The target is a DUF4936 family protein from Roseateles, possibly just one domain of it. Its site is an alanine-rich surface formed by helices and adjoining loops, with a few charged and aromatic side chains.

Target sequence: MTPGELYVYYKLRPEDGPTARAAFEAARGSAHIRLMQRVDEGQLLTWMEIYTASDTAFEPVIARAMQAFAQGGRHVERFAPLS

The starting binder, an antibody Fv: VH: EVQLQQSGPELVKPGASVKMSCKASGYTFTKYINHWVKQKPGQGLEWIGYINAYNGEAKYNEKFKGKATLTSDKSSSTAYMELSSLTSEDSAVYYCARMVYDDYWGQGTLVTVSA VL: DIVMTQSPATLSVTPGDRVSLSCRASQSVYKALHWYRQKSHESPRLLIKYARKRSSGIPSRFSGSGSGSDFTLSINSVEPEDVGVYYCQNFYYDSLTFGSGTKLEIK

In silico complex, binder last:
């Protein structure tokens, strides 16, 4: 059984970007969870969190920290390497 | 329920070291960061640093580098702080906490440094 | 280094008064600011998170406002149980910083 990775995305208000980033950094500490922003234009920011297989158990902690900022929904998708 | 149970008060001499503990229960210890906060009698709160039980890494307020050492033990769900080369300036209550996106605090450990 | 300056240092009030506690950051922390209350011989308790949002279980008489570098905690009708020291805390930069505190006393 191959461990999966999580790809988690949500939208947030642009004015909340700096505060939400601070909350994310505080929640992840030194864990190796990447935070990406979609490069296209929109009225809301779209952020993507990327969890390696060894970090997926940490996702609920990050979800709780980001709860105050996510607009609409928090979308969680699991991917495994093609064999 | 989440609880952070800290070790009892310590009376120690100048120049010595002290190691205190913060035992976590009611949650998965390795998924959360444990912060430490100093409060001298009648004074404000001062952040010391954190230990990330997930990967064992610590981060320190620059003021406490060399004074405090933060560690954790996954098997006992316990975070530790050791204070070295104690002086009267180290006499304080020390809290462990899950904070920023959480609000869970230990009851505090009183350290008294006295000749 | 971020300096969090709170004023006044001490505030003596009568139950029912409306009060405002100030917290200023030496540079912008956006809304990455929390307010805590610490009662005598107790651990701190989170009152307001992200500058403006009441924490769970906090009475509606508490409110927060501001962003950037200038923040206010308001209590619209002080009760005797509100005695304690109020701290602001920034978490925007690499280290967490508490303000010096505002002590609230009842006359």
């Amino acid at each position: 059984m191959t461990p999966g990775e999580l790809y988690v995305y949500y939208k947030l208000r642009p004015e909340d970007g700096p505060t939400a980033r601070a909350a994310f950094e505080a929640a992840r500490g030194s864990a190796h969870i990447r935070l990406m922003q979609r490069v296209d234009e929109g009225q809301l920011l779209t952020w993507m969190e990327i969890y390696t297989a060894s970090d997926t158990a940490f996702e609920p902690v990050i979800a709780r920290a980001m709860q105050a900022f996510a607009q609409g929904g928090r979308h969680v998708e699991r991917f495994a390497p093609l064999s | 329920e989440v609880q952070l149970q800290q070790s009892g008060p310590e009376l120690v001499k100048p120049g010595a070291s002290v190691k205190m503990s913060c035992k976590a229960s009611g949650y998965t210890f390795t998924k959360y960061i444990n912060h430490w906060v100093k409060q001298k009698p009648g004074q404000g709160l001062e952040w010391i640093g954190y230990i990330n039980a997930y990967n064992g890494e610590a981060k320190y307020n620059e003021k406490f580098k060399g004074k405090a050492t933060l560690t954790s033990d996954k098997s006992s769900s316990t975070a530790y702080m050791e204070l070295s080369s104690l002086t009267s300036e180290d006499s304080a209550v020390y809290y462990c906490a899950r904070m920023v996106y959480d609000d869970y605090w230990g009851q505090g450990t009183l350290v008294t440094v006295s000749a | 280094d971020i300096v969090m300056t709170q004023s006044p240092a001490t505030l003596s009030v009568t139950p029912g008064d409306r009060v405002s506690l100030s917290c200023r950051a030496s540079q912008s922390v956006y809304k990455a600011l929390h307010w805590y209350r610490q009662k005598s011989h107790e651990s701190p308790r989170l009152l307001i998170k992200y500058a403006r949002k009441r924490s769970s279980g906090i009475p509606s008489r508490f409110s927060g406002s501001g962003s950037g570098s200038d923040f206010t905690l308001s209590i619209n009708s002080v009760e005797p149980e509100d005695v304690g020291v109020y701290y602001c805390q920034n978490f925007y930069y690499d280290s967490l910083t508490f303000g010096s505190g505002t002590k609230l006393e009842i006359k």

One part of the site runs from D16 through P18, T19 and several alanines into the G29 to H32 loop; the other includes D55, F58, V61, R64, A65, A68 and F69. Binder residues always carry VH or VL, and unprefixed ones belong to the target. Numbering is sequential along each chain. Structures and outcomes alike are computed rather than measured, with each effect resting on how a structure prediction model rates the interface.

Q: The starting design is the first running best. What follows from VH Y101->R / VL Y50->F?

A: Predicted affinity is far lower, and the model cannot place the binder reliably. VH Y101 in CDR-H3 lay against A27, V61 and A65, and VL Y50 in CDR-L2 against A23, A68 and F69. Arginine's charge probably suits that nonpolar patch poorly, though neither swap is tested alone.

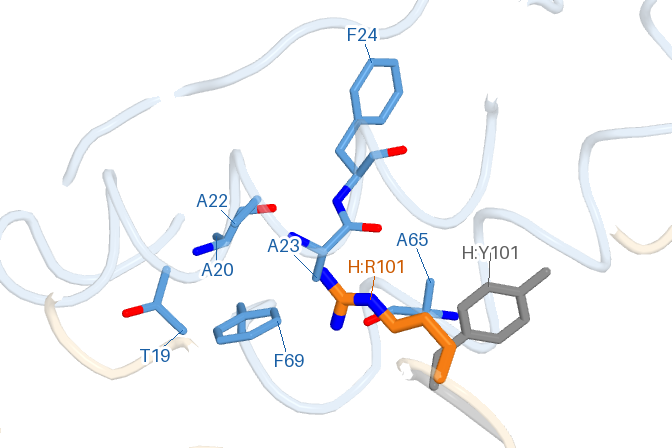
VH Y101->R laid onto the earlier pose near A23, A65 and F69, with the old side chain gray, the new one orange and target residues blue. These views use one predicted model apiece and draw its polar contacts as dashes; the text counts only contacts that most of the models share.

Q: How does VH V100->I / VH Y101->F, both in CDR-H3, fare?

A: The pair is predicted to boost binding and is carried forward. VH F101 keeps A27 and A65, gives up V61 and adds A23 and A26, while VH I100 only grazes A26, where valine rested. A ring without a hydroxyl plausibly suits these alanines better.

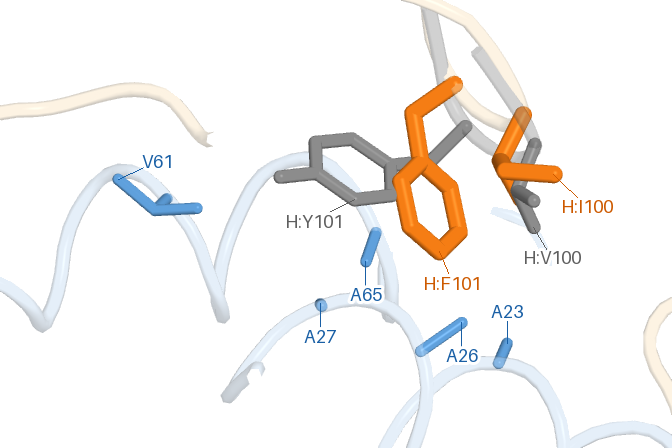
VH V100->I / VH Y101->F beside A23, A26, A27, V61 and A65.

Q: What is the effect of VH I33->P / VL K31->R?

A: This variant is less likely to bind, by the model. In CDR-L1, VL R31 preserves lysine's salt bridge to D16 and its contacts with T19. In CDR-H1, proline loses the light touches of VH I33 on A26 through G29 and F58, and may also constrain the backbone unfavorably.

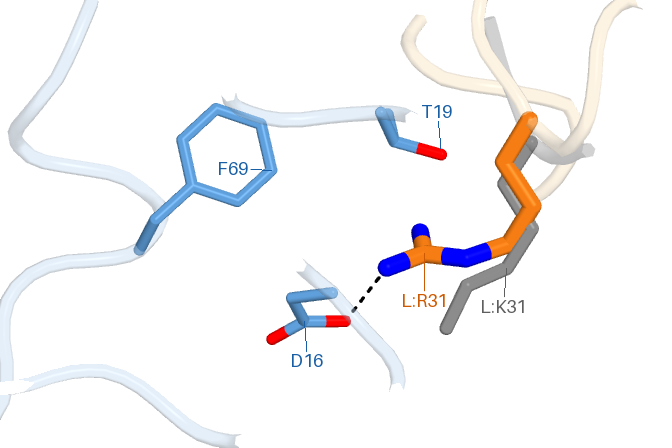
VL K31->R with D16, T19 and F69.

Q: Where does VH Y54->T / VL F91->Y lead?

A: Predicted affinity is much lower. VH Y54 in CDR-H2 hydrogen-bonded to the backbone of S54 and D55 and leaned on D55 and F58; threonine retains only F58. In CDR-L3, VL Y91 still meets A22 and A23. Both the shorter reach and a new hydroxyl beside alanines could contribute.

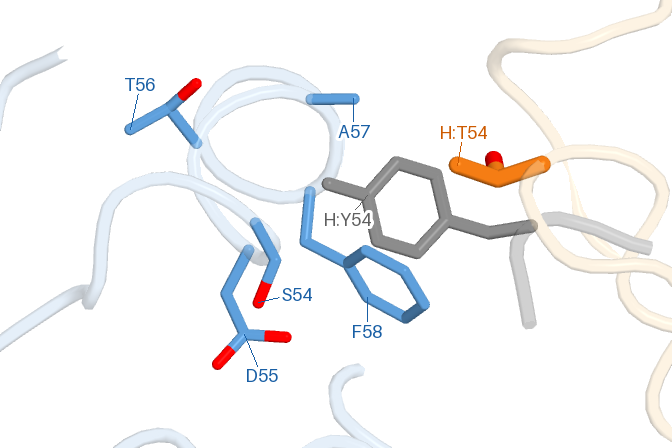
VH Y54->T facing the target stretch from S54 to F58.

Q: What happens with VH K31->L / VH N52->F?

A: Predicted affinity is higher, making this the running best. Both old side chains merely brushed the target. Now VH L31 in CDR-H1 settles against A57, F58 and V61, and VH F52 in CDR-H2 covers G29, S30, A31 and F58. VH Y54 trades its backbone bonds for a hydrogen bond to the D55 side chain. Surrounding F58 with nonpolar groups is a likely source of the gain.

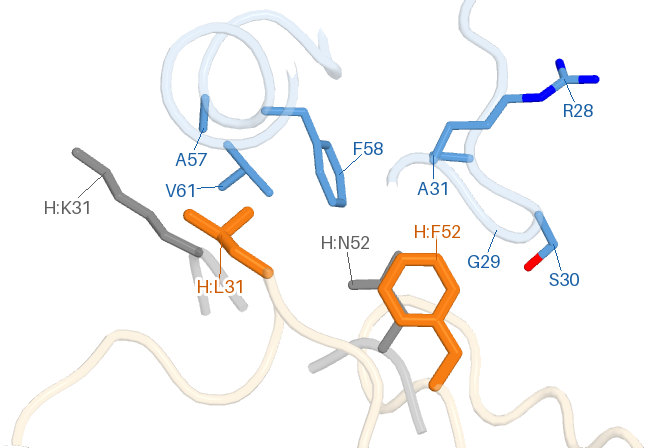
VH K31->L / VH N52->F among G29, S30, A31, A57, F58 and V61.

Q: How do the aromatic swaps VH Y32->F / VL Y92->W compare with the running best?

A: They are predicted to diminish binding. The CDR-H1 ring moves from V61 to R64, while VL W92 in CDR-L3 keeps tyrosine's contacts with P18 and A22. Hydrogen bonds from VH Y54 to D55 and from VL K53 to the A68 backbone disappear, which may explain the decline.

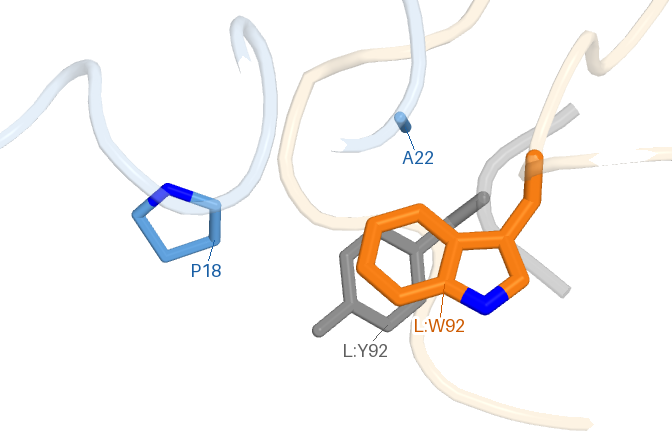
VL Y92->W next to P18 and A22.

Q: What does VH Y54->I / VH N55->Q do in CDR-H2?

A: The model finds binding less likely. Isoleucine holds none of tyrosine's contacts with A31, F58 and D55, and glutamine only skims S30, to which asparagine hydrogen-bonded. The original side chains seem better matched in length and polarity to this part of the site.

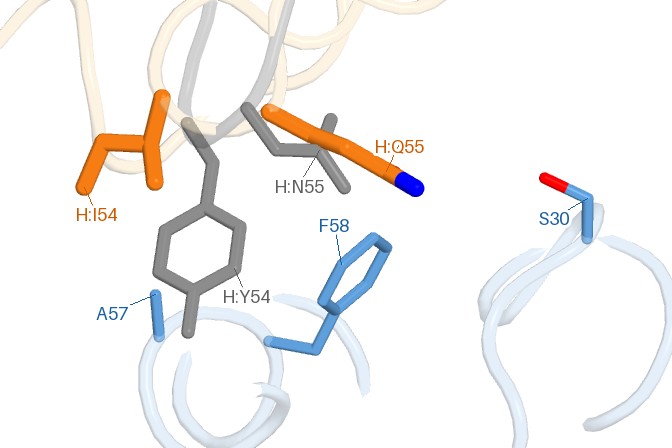
VH Y54->I / VH N55->Q near S30, A57 and F58, with the old binder laid onto the new pose.

Q: What comes of introducing charges with VH Y32->E / VH I100->K?

A: Predicted affinity is far lower. VH E32 keeps V61 and gains a salt bridge to R64, and VH K100 still meets A26, but the pose shifts and VH F101 loses A23. A lysine against nonpolar A26 may cost more than the new ion pair returns.

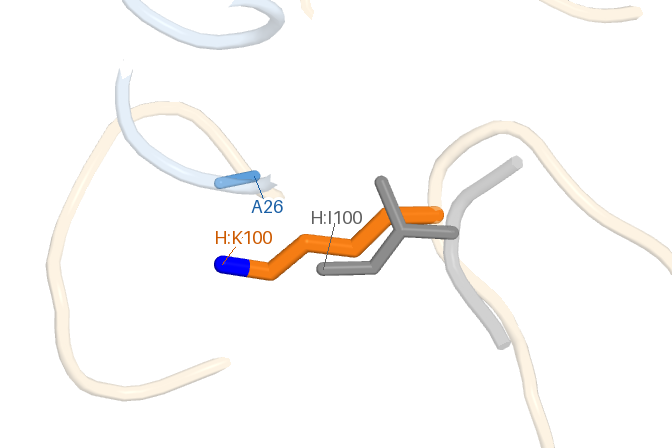
VH I100->K beside A26.

Q: How does the model judge VH E57->H / VL Y50->D?

A: Binding is much less likely, by the model, and no dependable pose emerges. VH E57 in CDR-H2 had hydrogen-bonded to S30, and VL Y50 had rested on A68 and F69. A short, charged aspartate is presumably a poor substitute for a ring on that nonpolar surface.

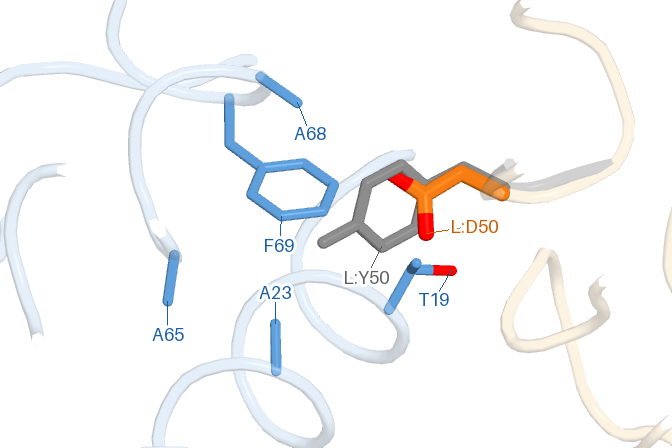
VL Y50->D laid onto the earlier pose near T19, A23, A68 and F69.

Q: What results from VH I33->T / VH Y54->G?

A: These swaps are predicted to diminish binding. VH T33, like isoleucine, hardly reaches the target. Glycine gives up tyrosine's contacts with A31 and F58 and its bond to D55, again suggesting that the large CDR-H2 side chain is useful.

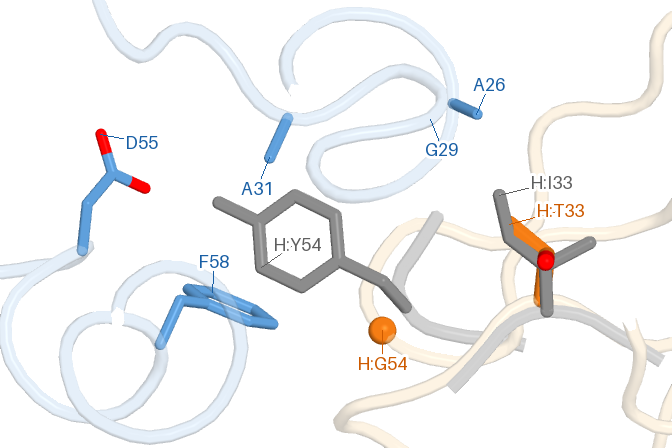
VH I33->T / VH Y54->G with A26, G29, A31, D55 and F58.

Q: And VH Y32->D / VH F101->L?

A: Predicted affinity is about unchanged, so the running best stays. VH D32 loses V61, while VH L101 keeps A27 and A65 but releases A23 and A26. New contacts, including VH F52 with R28 and VL Y50 with T19, may compensate. Neither replaced ring appears indispensable.

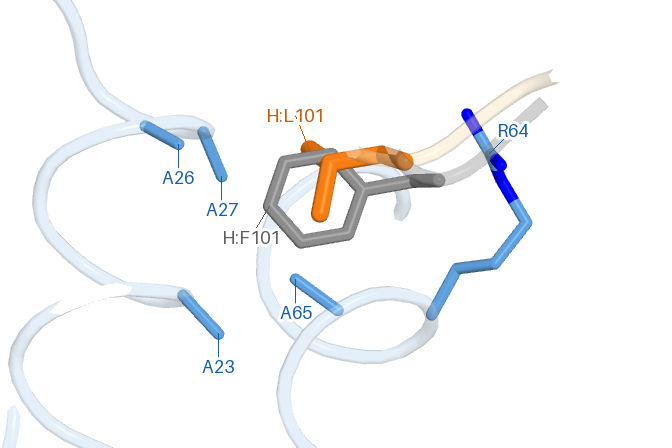
VH F101->L among A23, A26, A27, R64 and A65.

Q: What is the outcome of VH F52->H / VL Y50->S?

A: Predicted affinity is lower. Histidine adds hydrogen bonds to S30 but loses A31. Serine no longer reaches A68 or F69, and the VL K53 bond to A68 goes too. The added polar contacts apparently fail to make up for the lost nonpolar cover.

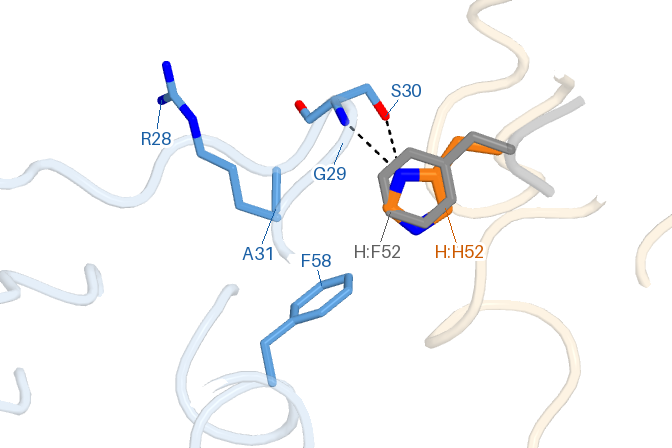
VH F52->H against R28, G29, S30, A31 and F58.

Q: How does VH N55->A / VL Y30->R perform?

A: It is less likely to bind, by the model. Alanine cannot make asparagine's hydrogen bond to S30. VL R30 in CDR-L1 still lies on P18, but neighboring VL K31 loses its salt bridge to D16, and VL K53 its bond to A68. These polar losses may add up.

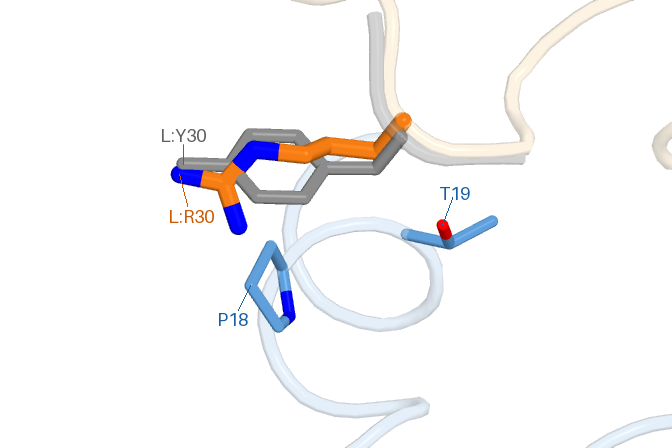
VL Y30->R near P18 and T19.

Q: What about VH Y32->H / VL Y30->S?

A: The combination is predicted to diminish binding. Histidine has only a glancing contact with V61, where tyrosine sat firmly. Serine touches both P18 and T19, yet VL Y92 comes off P18. That proline thus loses both aromatic partners, a possible reason for the drop.

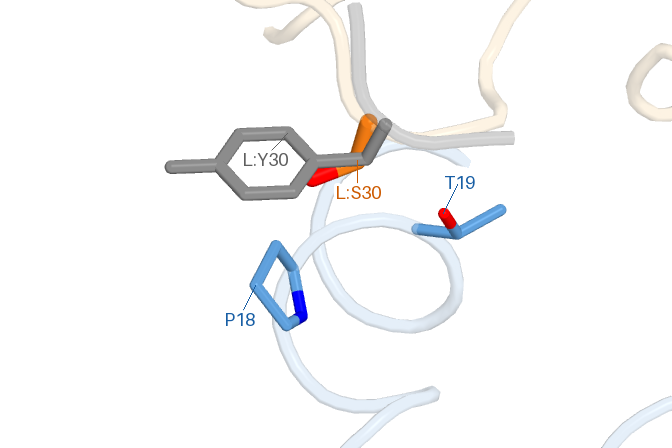
VL Y30->S alongside P18 and T19.

Q: What do the adjacent CDR-L1 swaps VL K31->I / VL A32->S bring?

A: Predicted affinity is far lower, and the binder's placement becomes uncertain. VL K31 had paired with D16 and contacted T19, while VL A32 lightly touched T19 and A22. Isoleucine cannot form the salt bridge, a plausible cause, although serine may share the blame.

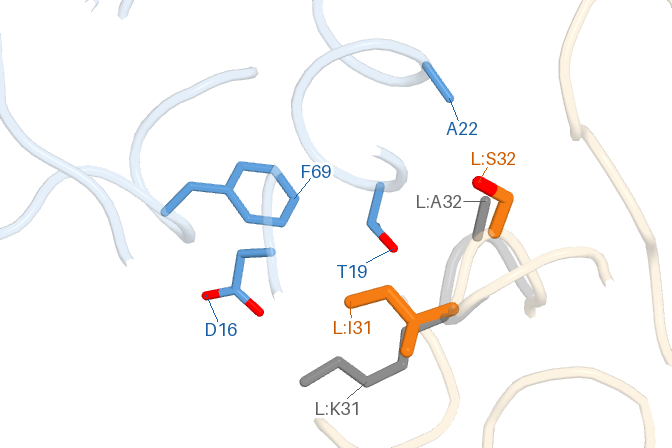
VL K31->I / VL A32->S laid onto the earlier pose near D16, T19, A22 and F69.

Q: How does VH F52->E / VL Y50->F turn out?

A: By the model, binding is less likely. Glutamate hydrogen-bonds to S30 but abandons A31 and F58. VL F50 keeps A68 and F69 and adds A23, though VL K53 loses its bond to A68. As with histidine, bonding to S30 may not replace what phenylalanine provides.

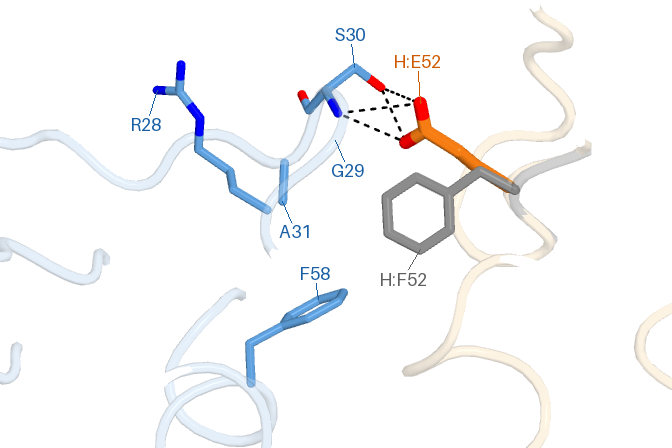
VH F52->E with R28, G29, S30, A31 and F58.

Q: What is predicted for VL Y30->L / VL Y50->F?

A: The pair is predicted to diminish binding sharply, leaving no trustworthy pose. The tyrosines had covered P18 and the A68 and F69 patch, respectively. Those contacts do not explain so large a fall, since VL F50 and other swaps of VL Y30 have each appeared in variants that keep a pose.

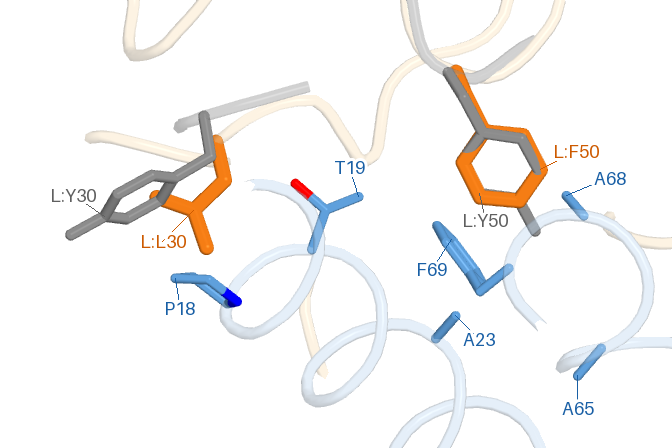
VL Y30->L / VL Y50->F with P18, T19, A23, A68 and F69.

Q: What changes with VH A58->T / VH F101->V?

A: Predicted affinity is higher, and the variant becomes the running best. VH T58 in CDR-H2, like alanine, makes no lasting target contact. VH V101 keeps A23, A27 and A65 but drops A26. Elsewhere VH Y32 gains a hydrogen bond to R64 and VH F52 reaches R28, although VH R98 nears the like-charged R64. The smaller valine may let the loops settle better, but its effect cannot be separated from threonine's.

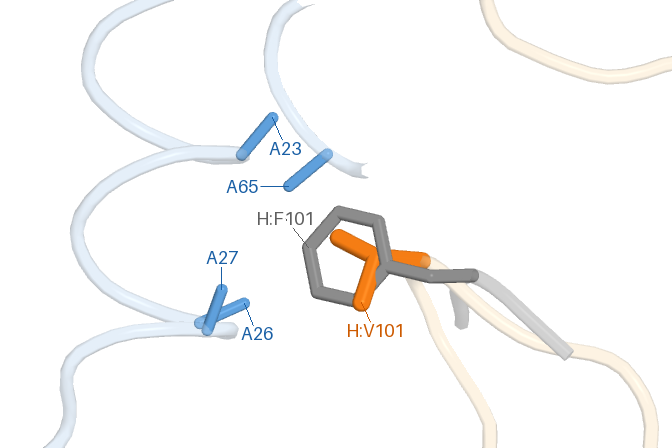
VH F101->V among A23, A26, A27 and A65.

This last variant is the best overall, with a confidently modelled interface and far higher predicted affinity than the start. Its net swaps are VH K31->L / VH N52->F / VH A58->T / VH V100->I / VH Y101->V.

Final sequence: VH: EVQLQQSGPELVKPGASVKMSCKASGYTFTLYINHWVKQKPGQGLEWIGYIFAYNGETKYNEKFKGKATLTSDKSSSTAYMELSSLTSEDSAVYYCARMIVDDYWGQGTLVTVSA VL: DIVMTQSPATLSVTPGDRVSLSCRASQSVYKALHWYRQKSHESPRLLIKYARKRSSGIPSRFSGSGSGSDFTLSINSVEPEDVGVYYCQNFYYDSLTFGSGTKLEIK

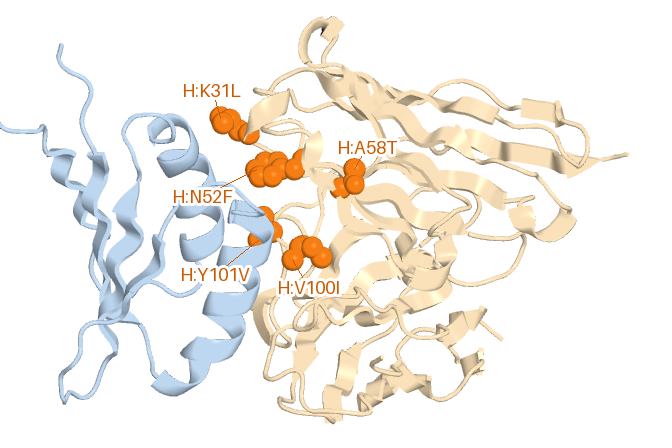
The whole final complex, with the target pale blue, the binder pale orange and side chains that differ from the start as orange spheres.

Because every variant pairs two swaps, preferences at single positions are inferences. The predictions favor nonpolar side chains on two patches: VH L31 and VH F52 around F58, and VH I100 and VH V101 on A23, A26, A27 and A65. At VH 101 a compact hydrophobic group appears sufficient, with no need for a ring.

Around that core, they favor keeping VH Y54 by F58 and D55, VL Y50 on A68 and F69, VL F91 on A22, and VL Y30 and VL Y92 on P18. Polar links complete the interface: VH N55 and VH E57 to S30, VL K31 to D16, VL K53 to the A68 backbone, and VH Y32 and VH D102 to R64. The predictions argue against placing charges on the alanine patch, making VH 52 polar, shrinking VH Y54 or VL Y50, or removing the charge facing D16, and an added hydrogen bond or salt bridge does not by itself ensure higher predicted affinity.